# Reading the interface between a minibinder and a viral S-adenosylmethionine decarboxylase

The target was an S-adenosylmethionine decarboxylase, an enzyme of polyamine biosynthesis, from a viral metagenome. The sequence used may be just one domain of the protein.

Target sequence: MNSSHPIITKGTHIILDLKEIENNEILKYEKDIREILDIISIEFKLNVVGRIIHQFEPFGVTGVYVLSESHLSIHTFVEEKKIAMDLYTCKDFDENERLITFIKNIFNPCVCDYKIIDR

The site was a mostly helical surface, with isoleucines and a phenylalanine among acidic side chains and asparagines. The binder was a 94-residue miniprotein that faced it with helices 1 and 6.

Starting binder: SKGMVGPAQDMIKRLEAQGGEKLDRAAKAFKEVLSLVASGNKAALDMDFDDLLSKAAKKEGLSDKEFEEAKENDLVLAIADFLRIFHKNVKAAQ

Computed backbone of the complex, before any changes:
């Protein structure tokens, strides 16, 4: 019995720093961050196979989604009004710029620093 | 804020493309909520979001039960959550 599906071992890593996020309420609590990560996953057809989201006290969130192809992570820094995100996708994901724009539209930062790294 | 309008419109168009009376009515409710939030409508921004959405859905003929059933569709759920975040963002900007 033969199966000849190529295994994609290369990918694209997006490292994203959003800064000067004036609406810091959406950075505080797990519920909002979980909704945002789920929205991103549905919109970009990322197949989520596991979720870990940690609520810090009094506020702040770290989330890591295990994807069938890679991962998506977020850290919020509420008093600094910023977030750090990274997304590793397989090489055939061709929506990097639309994804970055989508995330920017949600958080509305004044500064968005990002890098797209071939792996 | 207003950068979320385009993506919301695109998501709603994709929902309409799936077809069906229930999804078409949900899409109309989403369009109303999107319009009220995007325009900065004070009454809509002052409402609890779940109540705002339920009111719009009932106006289109969806009972609370029918709307909850519609949320079994991932895109319906995603649009509802996206509009909740949008509502929260616009309210915070006032």
């Amino acid at each position: 019995m033969n199966s000849s599906h190529p295994i994609i071992t290369k990918g694209t890593h997006i490292i994203l720093d959003l800064k000067e996020i004036e609406n810091n309420e959406i950075l505080k609590y797990e519920k909002d961050i979980r909704e945002i990560l789920d929205i991103i996953s549905i919109e970009f057809k990322l197949n989520v196979v596991g979720r870990i989201i940690h609520q810090f006290e009094p506020f702040g969130v770290t989330g890591v989604y295990v994807l069938s192809e890679s991962h998506l992570s977020i850290h919020t820094f509420v008093e600094e009004k910023k977030i750090a995100m990274d997304l590793y996708t397989c090489k055939d994901f061709d929506e990097n710029e639309r994804l970055i724009t989508f995330i920017k539209n949600i958080f509305n930062p004044c500064v968005c620093d990002y890098k797209i790294i071939d792996r | 804020s207003k950068g979320m309008v385009g993506p919301a419109q695109d998501m709603i168009k994709r929902l309409e493309a799936q077809g069906g009376e229930k999804l078409d009515r949900a899409a109309k409710a989403f369009k109303e909520v999107l319009s009220l939030v995007a325009s900065g409508n004070k009454a809509a921004l002052d409402m609890d979001f779940d109540d705002l959405l339920s009111k719009a859905a009932k106006k289109e003929g969806l009972s609370d039960k029918e709307f909850e059933e519609a949320k079994e569709n991932d895109l319906v759920l995603a649009i509802a959550d996206f509009l909740r975040i949008f509502h929260k963002n616009v309210k915070a900007a006032q």

None of these binders was made or tested, so every structure and binding effect here was computed. Each variant carried one change to the incumbent, meaning the best design so far, and was compared with it.

## The patch around the target's Phe102 and Asn105

The first change was Phe82Val, in helix 6, where the binder's phenylalanine lay against the target's Ile39, Phe102 and Ile106. What followed for predicted binding was a large impairment. The variant could not be placed on the target with confidence. Valine is hydrophobic too, but probably too short to span those side chains as the ring had.

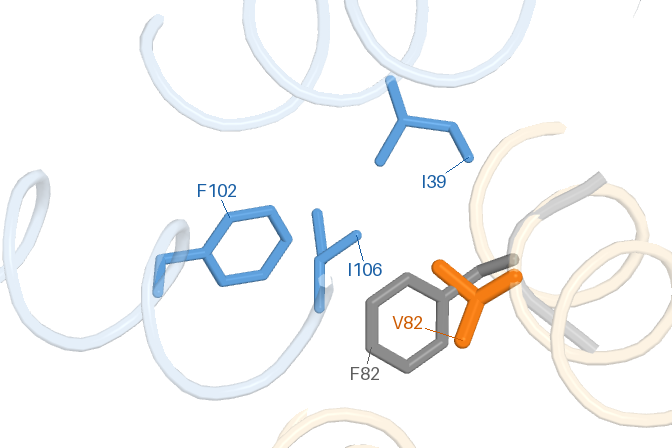
Phe82Val beside the target's Ile39, Phe102 and Ile106, with the old side chain in gray, the new one in orange and target residues in blue. Here and below, any dashes link polar atoms that lie close in one sampled model; a bond that most other predictions lack is treated as absent in the text.

Pro7His replaced a helix 1 proline that rested on the target's Phe102. All told, this variant was predicted to bind much more weakly. The histidine still touched Phe102 and added a hydrogen bond to the target's Asn105, but the binder shifted. Its Gly3 lost a backbone hydrogen bond to Asn105, and its Asp74 came off the target's Ile42. The larger side chain seemed to need more room than the original seating allowed.

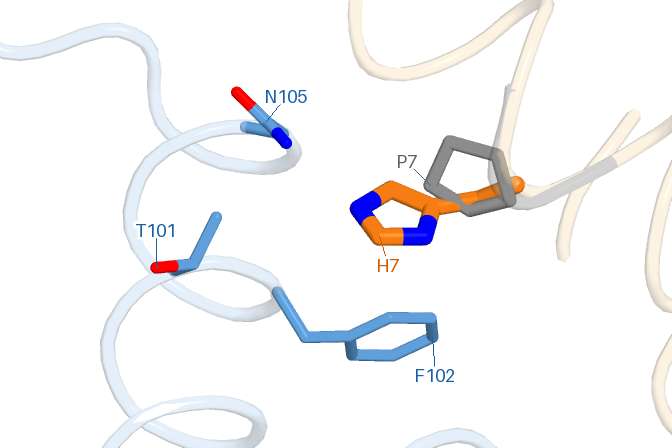
Pro7His with the target's Thr101, Phe102 and Asn105.

Met4Leu altered a binder residue that leaned on the target's Asn105 and Ile106. Applied to this binder, it was predicted to be highly detrimental. No reliable binding arrangement emerged. Leucine is often considered a conservative replacement, but it is branched and shorter, and may have been unable to follow the surface as methionine did.

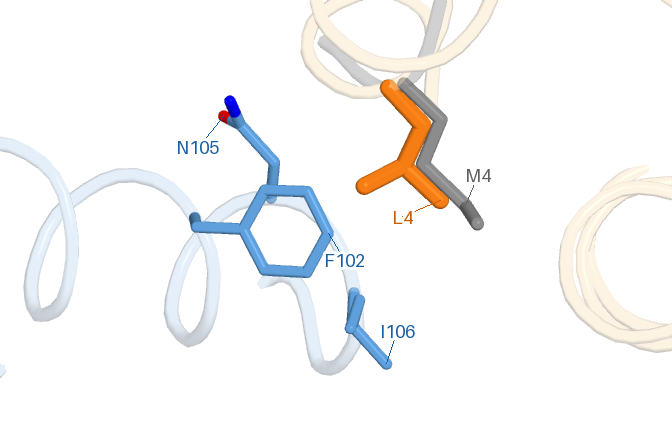
Met4Leu laid onto the earlier design's pose, near the target's Phe102, Asn105 and Ile106.

Met4Ile put isoleucine in place of that same methionine beside Asn105 and Ile106. The computed result was a large loss of binding. The binder docked differently, with Ile4 now against the target's Glu35 and Ile39. As with leucine, hydrophobicity apparently could not substitute for a long, flexible chain.

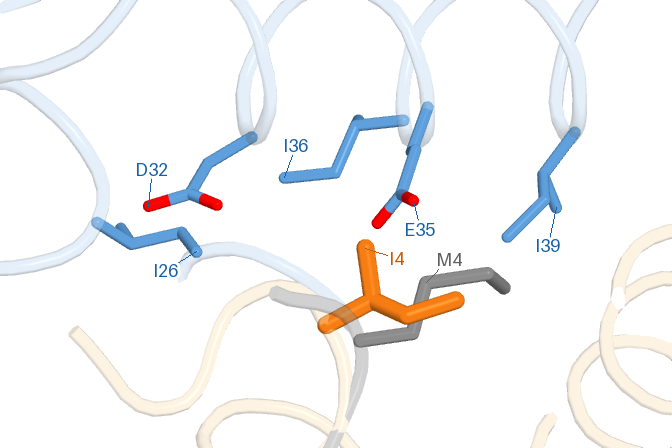
Met4Ile with the old binder laid onto the new pose, showing target residues including Glu35, Ile36 and Ile39.

## Along the target's isoleucines

Asp74Ser shortened a helix 6 residue that sat against the target's Ile42. This variant was expected to bind far more weakly. The binder took up another position, in which Ser74 only grazed the target's Thr101 and Asn105. Aspartate is an unusual partner for isoleucine, and the contacts did not explain why it mattered so much.

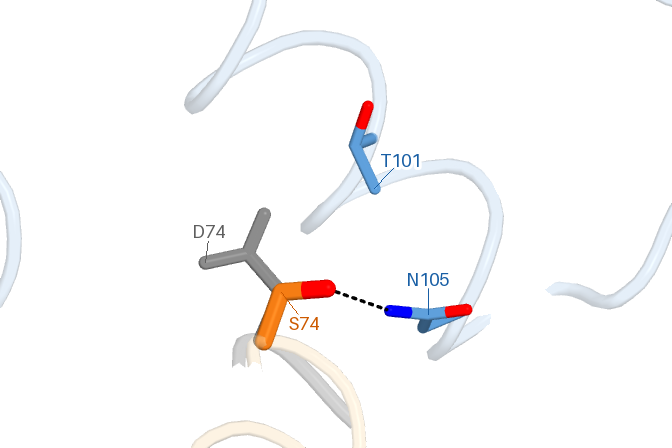
Ser74 of the Asp74Ser variant near the target's Thr101 and Asn105, with the old binder laid onto the new pose.

Farther along helix 6, Ile85Met replaced the binder's contact with the target's Ile36. The change was predicted to be very damaging. The complex rearranged, and Met85 lay against the target's Asp38, Ile39 and Ile42 instead. Here the compact, branched residue seemed to be the one that held the helix in register, the reverse of position 4.

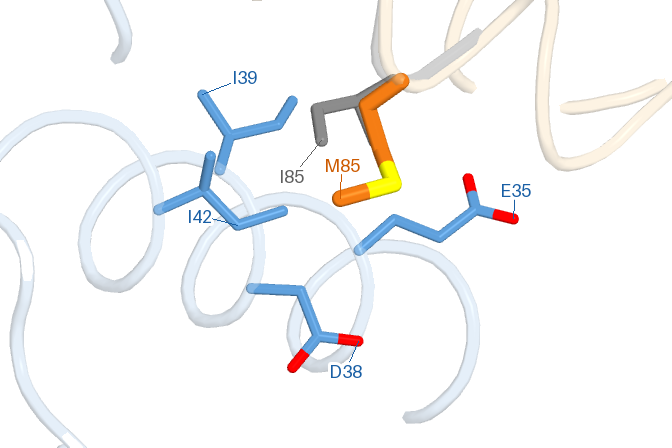
Ile85Met near the target's Glu35, Asp38, Ile39 and Ile42, with the old binder laid onto the new pose.

Met4His returned to the methionine that touched the target's Ile106 and Asn105. What followed was a steep drop in modelled binding. The binder adopted a different orientation, and His4 had no lasting partner on the target. A rigid, polar ring shares little with methionine, so this again fitted a need for a pliable nonpolar chain.

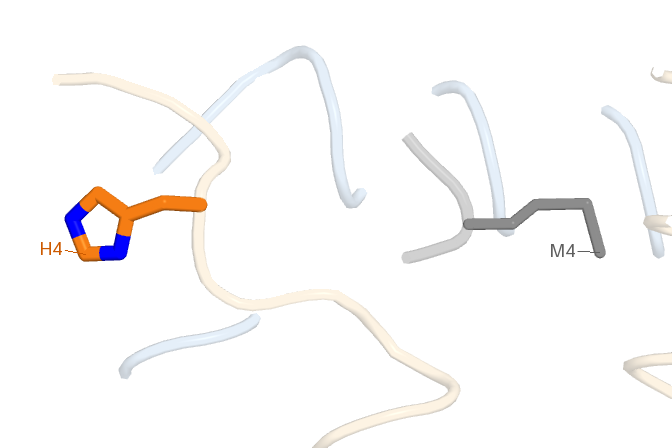
Met4His with the old binder laid onto the new pose, where no target residue is near enough to be drawn.

## Polar contacts at the target's Glu43 and Asn23

Arg14Met changed the helix 1 arginine that formed a salt bridge with the target's Glu43. Overall, the variant was predicted to bind much more weakly. Met14 made no consistent contact with the target, and the binder's Asp74 left Ile42. Methionine kept much of arginine's length without its charge, suggesting that the charged tip was what counted.

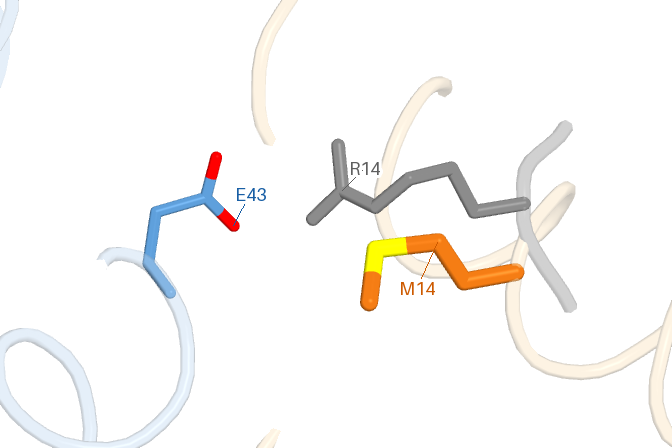
Arg14Met beside the target's Glu43.

Arg14Tyr offered an aromatic ring and a hydroxyl in place of the same salt bridge to Glu43. It was predicted to be detrimental, though the penalty was more moderate than with methionine. Tyr14 also failed to engage the target steadily, but the Asp74 contact survived. Both results pointed to the value of a positive charge opposite this glutamate.

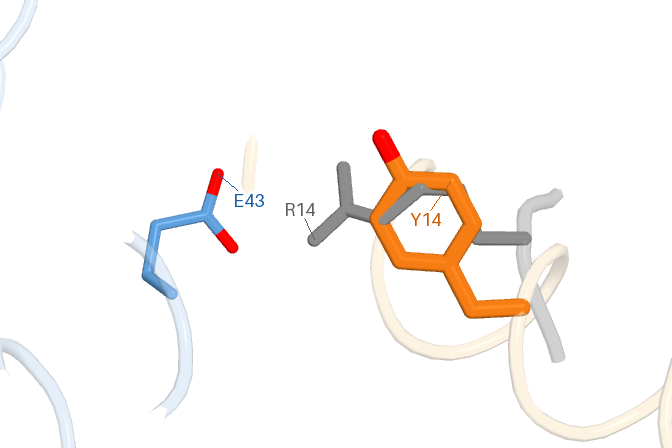
Arg14Tyr beside the target's Glu43.

Near the end of helix 6, Asn89Phe replaced a residue that hydrogen-bonded to the target's Asn23 and to the backbone of its Ile106. Predicted binding was greatly impaired. Phe89 touched Asn23 and Ile26 of the target and made a backbone hydrogen bond to Asn23, but the link to Ile106 was gone.

Elsewhere, the binder's Ser1 and Pro7 picked up contacts with the target's Asn108 and Asn105, respectively, while its Asp74 lost Ile42 and its Asp81 moved off Glu35. The asparagine had probably pinned the helix by bridging two parts of the target. A phenyl ring cannot supply those directional hydrogen bonds, and the added contacts did not compensate.

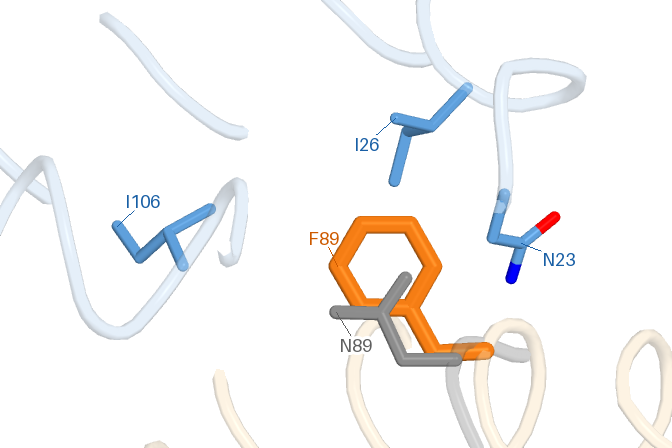
Asn89Phe among the target's Asn23, Ile26 and Ile106.

## Helix 6 and its surroundings

Phe82Tyr added a hydroxyl to the ring that lay on the target's Ile39, Phe102 and Ile106. This variant was predicted to bind more strongly, and it became the incumbent, so later variants carried Tyr82. The tyrosine kept the same partners. Taken with the valine result, this suggested that the patch suited a large aromatic side chain. No new hydrogen bond appeared, so the contacts left the advantage over phenylalanine unexplained.

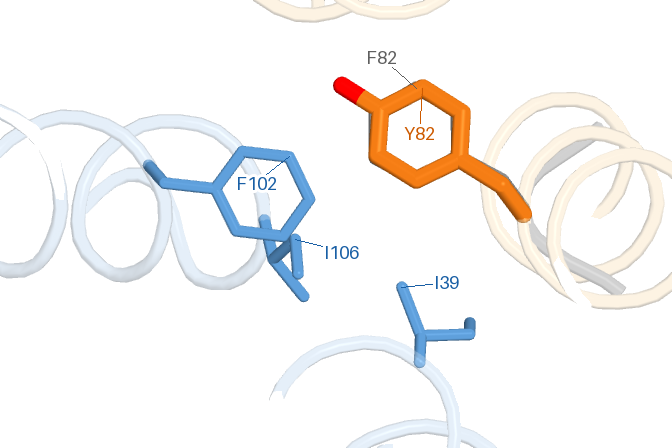
Phe82Tyr against the target's Ile39, Phe102 and Ile106.

Ala57Leu enlarged a residue in the binder's helix 4 that had no regular contact with the target. Its predicted effect was strongly detrimental. Leu57 did not engage the target either, yet the binder docked differently. The extra bulk might have disturbed the binder's own packing, although the interface contacts could not establish that.

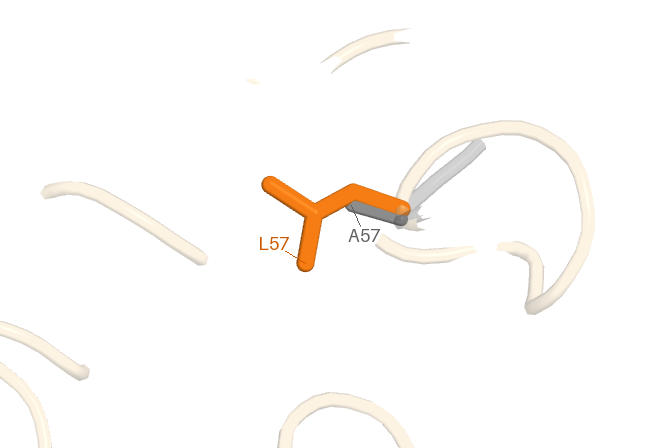
Ala57Leu with the old binder laid onto the new pose and no target residue close enough to be drawn.

Arg84Tyr replaced a binder arginine with mixed surroundings: it formed a salt bridge with the target's Glu35 but sat close to the like charge of its Lys31. The outcome was a large fall in computed binding. No trustworthy model of the complex was obtained. The attraction to the acidic surface was presumably worth more than any relief from the nearby lysine.

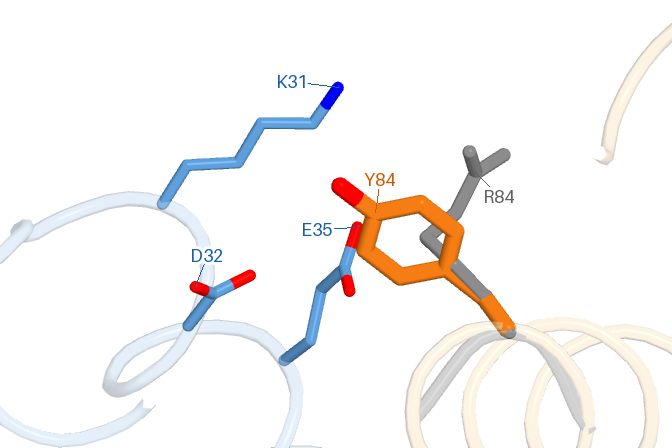
Arg84Tyr laid onto the earlier design's pose, near the target's Lys31, Asp32 and Glu35.

In the neighboring helix 1, Met11Gln changed a residue that only brushed the target's Glu43 and Phe102. The variant was expected to bind much more weakly. Gln11 gained a hydrogen bond to Glu43, but the binder's Asp74 lost Ile42 and its Tyr82 lost Ile106. As with Pro7His, a new hydrogen bond came with losses elsewhere. The methionine may have supported the surrounding hydrophobic packing despite its light contact.

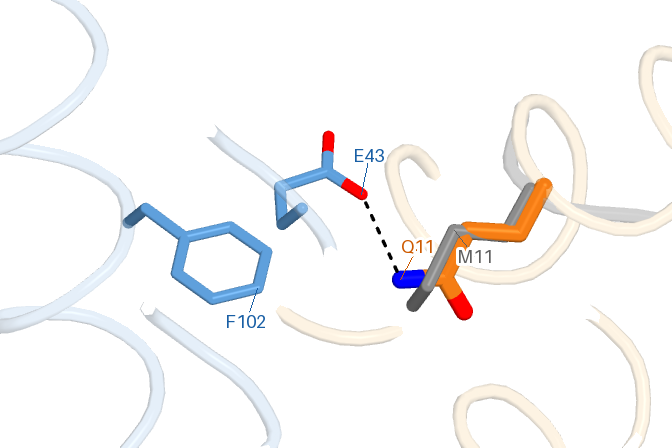
Met11Gln beside the target's Glu43 and Phe102.

Asp74Ser was then tried on the Tyr82 incumbent, where the aspartate still touched the target's Ile42. On this background, too, it was predicted to be severely detrimental. This time the binder could not be docked with any certainty. The repeat strengthened the case against serine here without revealing the cause.

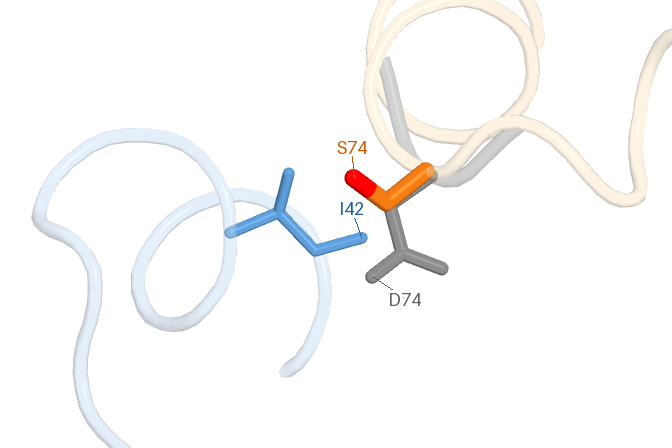
Asp74Ser laid onto the earlier design's pose, beside the target's Ile42.

Ala92Leu enlarged the small residue at the end of helix 6 that rested against the target's Asn23. Predicted binding suffered heavily. The modelling gave no dependable placement for the binder. A plausible reading was that the helix passed too close to the Asn23 loop to accommodate leucine.

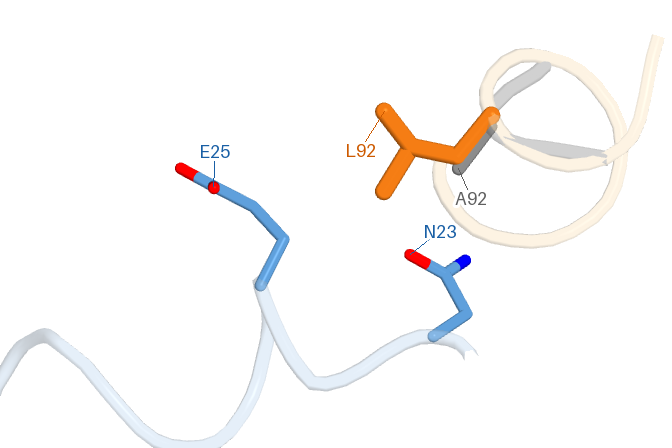
Ala92Leu laid onto the earlier design's pose, near the target's Asn23 and Glu25.

## The acidic stretch and the rim of the site

Lys88Tyr replaced a binder lysine that lay along the target's Asp32 and formed a salt bridge with it. All told, the variant was predicted to bind more weakly. Tyr88 instead touched the target's Asn23 and hydrogen-bonded to it. That neutral interaction was apparently a poor exchange for the charge pair.

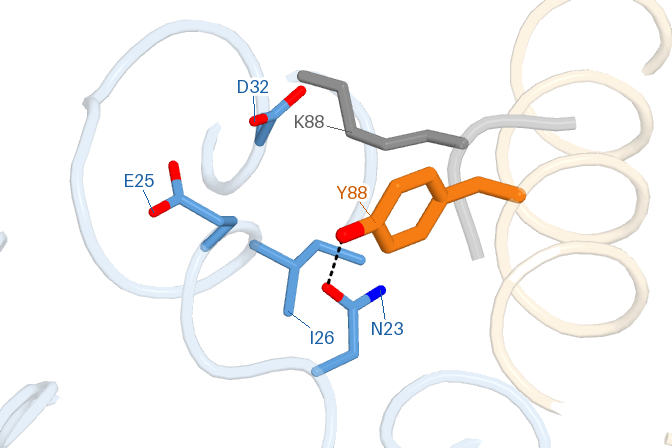
Lys88Tyr among the target's Asn23, Glu25, Ile26 and Asp32.

Asp81Tyr changed a binder aspartate that touched the target's Ile39 and Glu35, the latter carrying the same negative charge. The change was predicted to be beneficial, and this variant became the incumbent, with both Tyr81 and Tyr82. The new ring kept the contacts with Glu35 and Ile39 and extended to the target's Asp38. Nearby, the binder's Arg84 gained a contact with the target's Lys31 and a salt bridge with its Asp32.

Removing the repulsion and covering more surface probably both helped, though this variant could not separate them. The tyrosines at positions 14, 84 and 88 had each displaced a salt bridge, whereas this one displaced a charge mismatch.

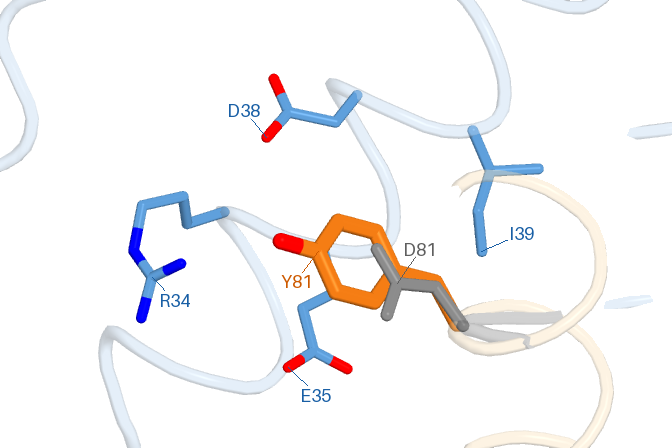
Asp81Tyr beside the target's Arg34, Glu35, Asp38 and Ile39.

Gly3Lys added a long, charged side chain where the binder's backbone hydrogen-bonded to the target's Asn105. What followed for predicted binding was essentially no net effect, and the incumbent stayed. Lys3 preserved the hydrogen bond and added some contact with Asn105. Because the bond came from the main chain, it probably depended little on the side chain.

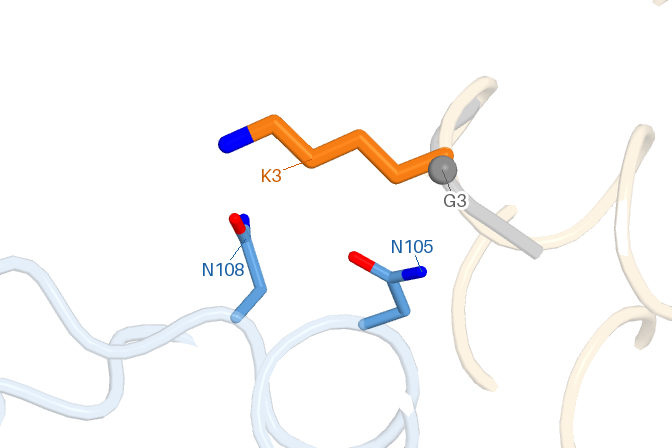
Gly3Lys near the target's Asn105 and Asn108.

## What this target wants from a binder

The best design overall carried Phe82Tyr and Asp81Tyr. It was predicted to bind far better than the starting binder, and its interface was modelled with confidence.

Final binder: SKGMVGPAQDMIKRLEAQGGEKLDRAAKAFKEVLSLVASGNKAALDMDFDDLLSKAAKKEGLSDKEFEEAKENDLVLAIAYYLRIFHKNVKAAQ

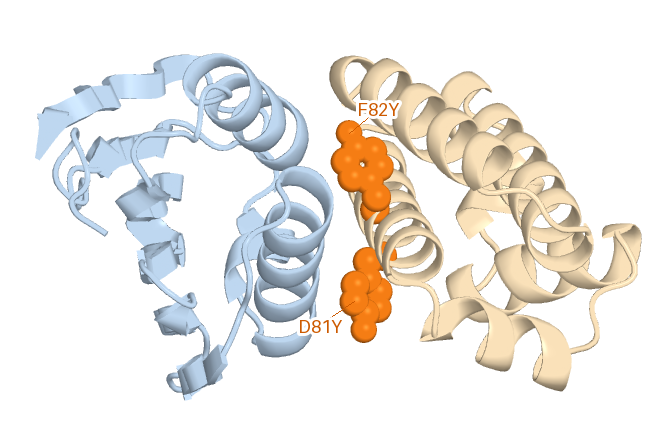
The whole final complex, with the target in pale blue, the binder in pale orange and the side chains that differ from the start as orange spheres.

The predictions favored a nonpolar and aromatic center on helix 6. Binder position 82 needed a large ring over the target's Ile39, Phe102 and Ile106, with tyrosine the best of those tried. Position 81 preferred tyrosine to an acid opposite Glu35 and Asp38, and position 85 preferred isoleucine to methionine against Ile36. On helix 1, the models favored flexible methionines at 4 and 11 and a compact proline at 7.

Around that center, they favored positive charges facing the target's acids: the binder's Arg14 with Glu43, Arg84 with Asp32 and Glu35, and Lys88 with Asp32. The binder's Asn89 supplied an amide bridging Asn23 and the Ile106 backbone. Aspartate was preferred to serine at 74 for unclear reasons, while position 3 accepted either glycine or lysine.

The predictions argued against shrinking the central ring, giving up salt bridges for neutral side chains, and putting leucine in place of the alanines at 57 or 92. They also argued against judging a change by its new hydrogen bond alone, since such gains repeatedly came at the expense of contacts the binder already had.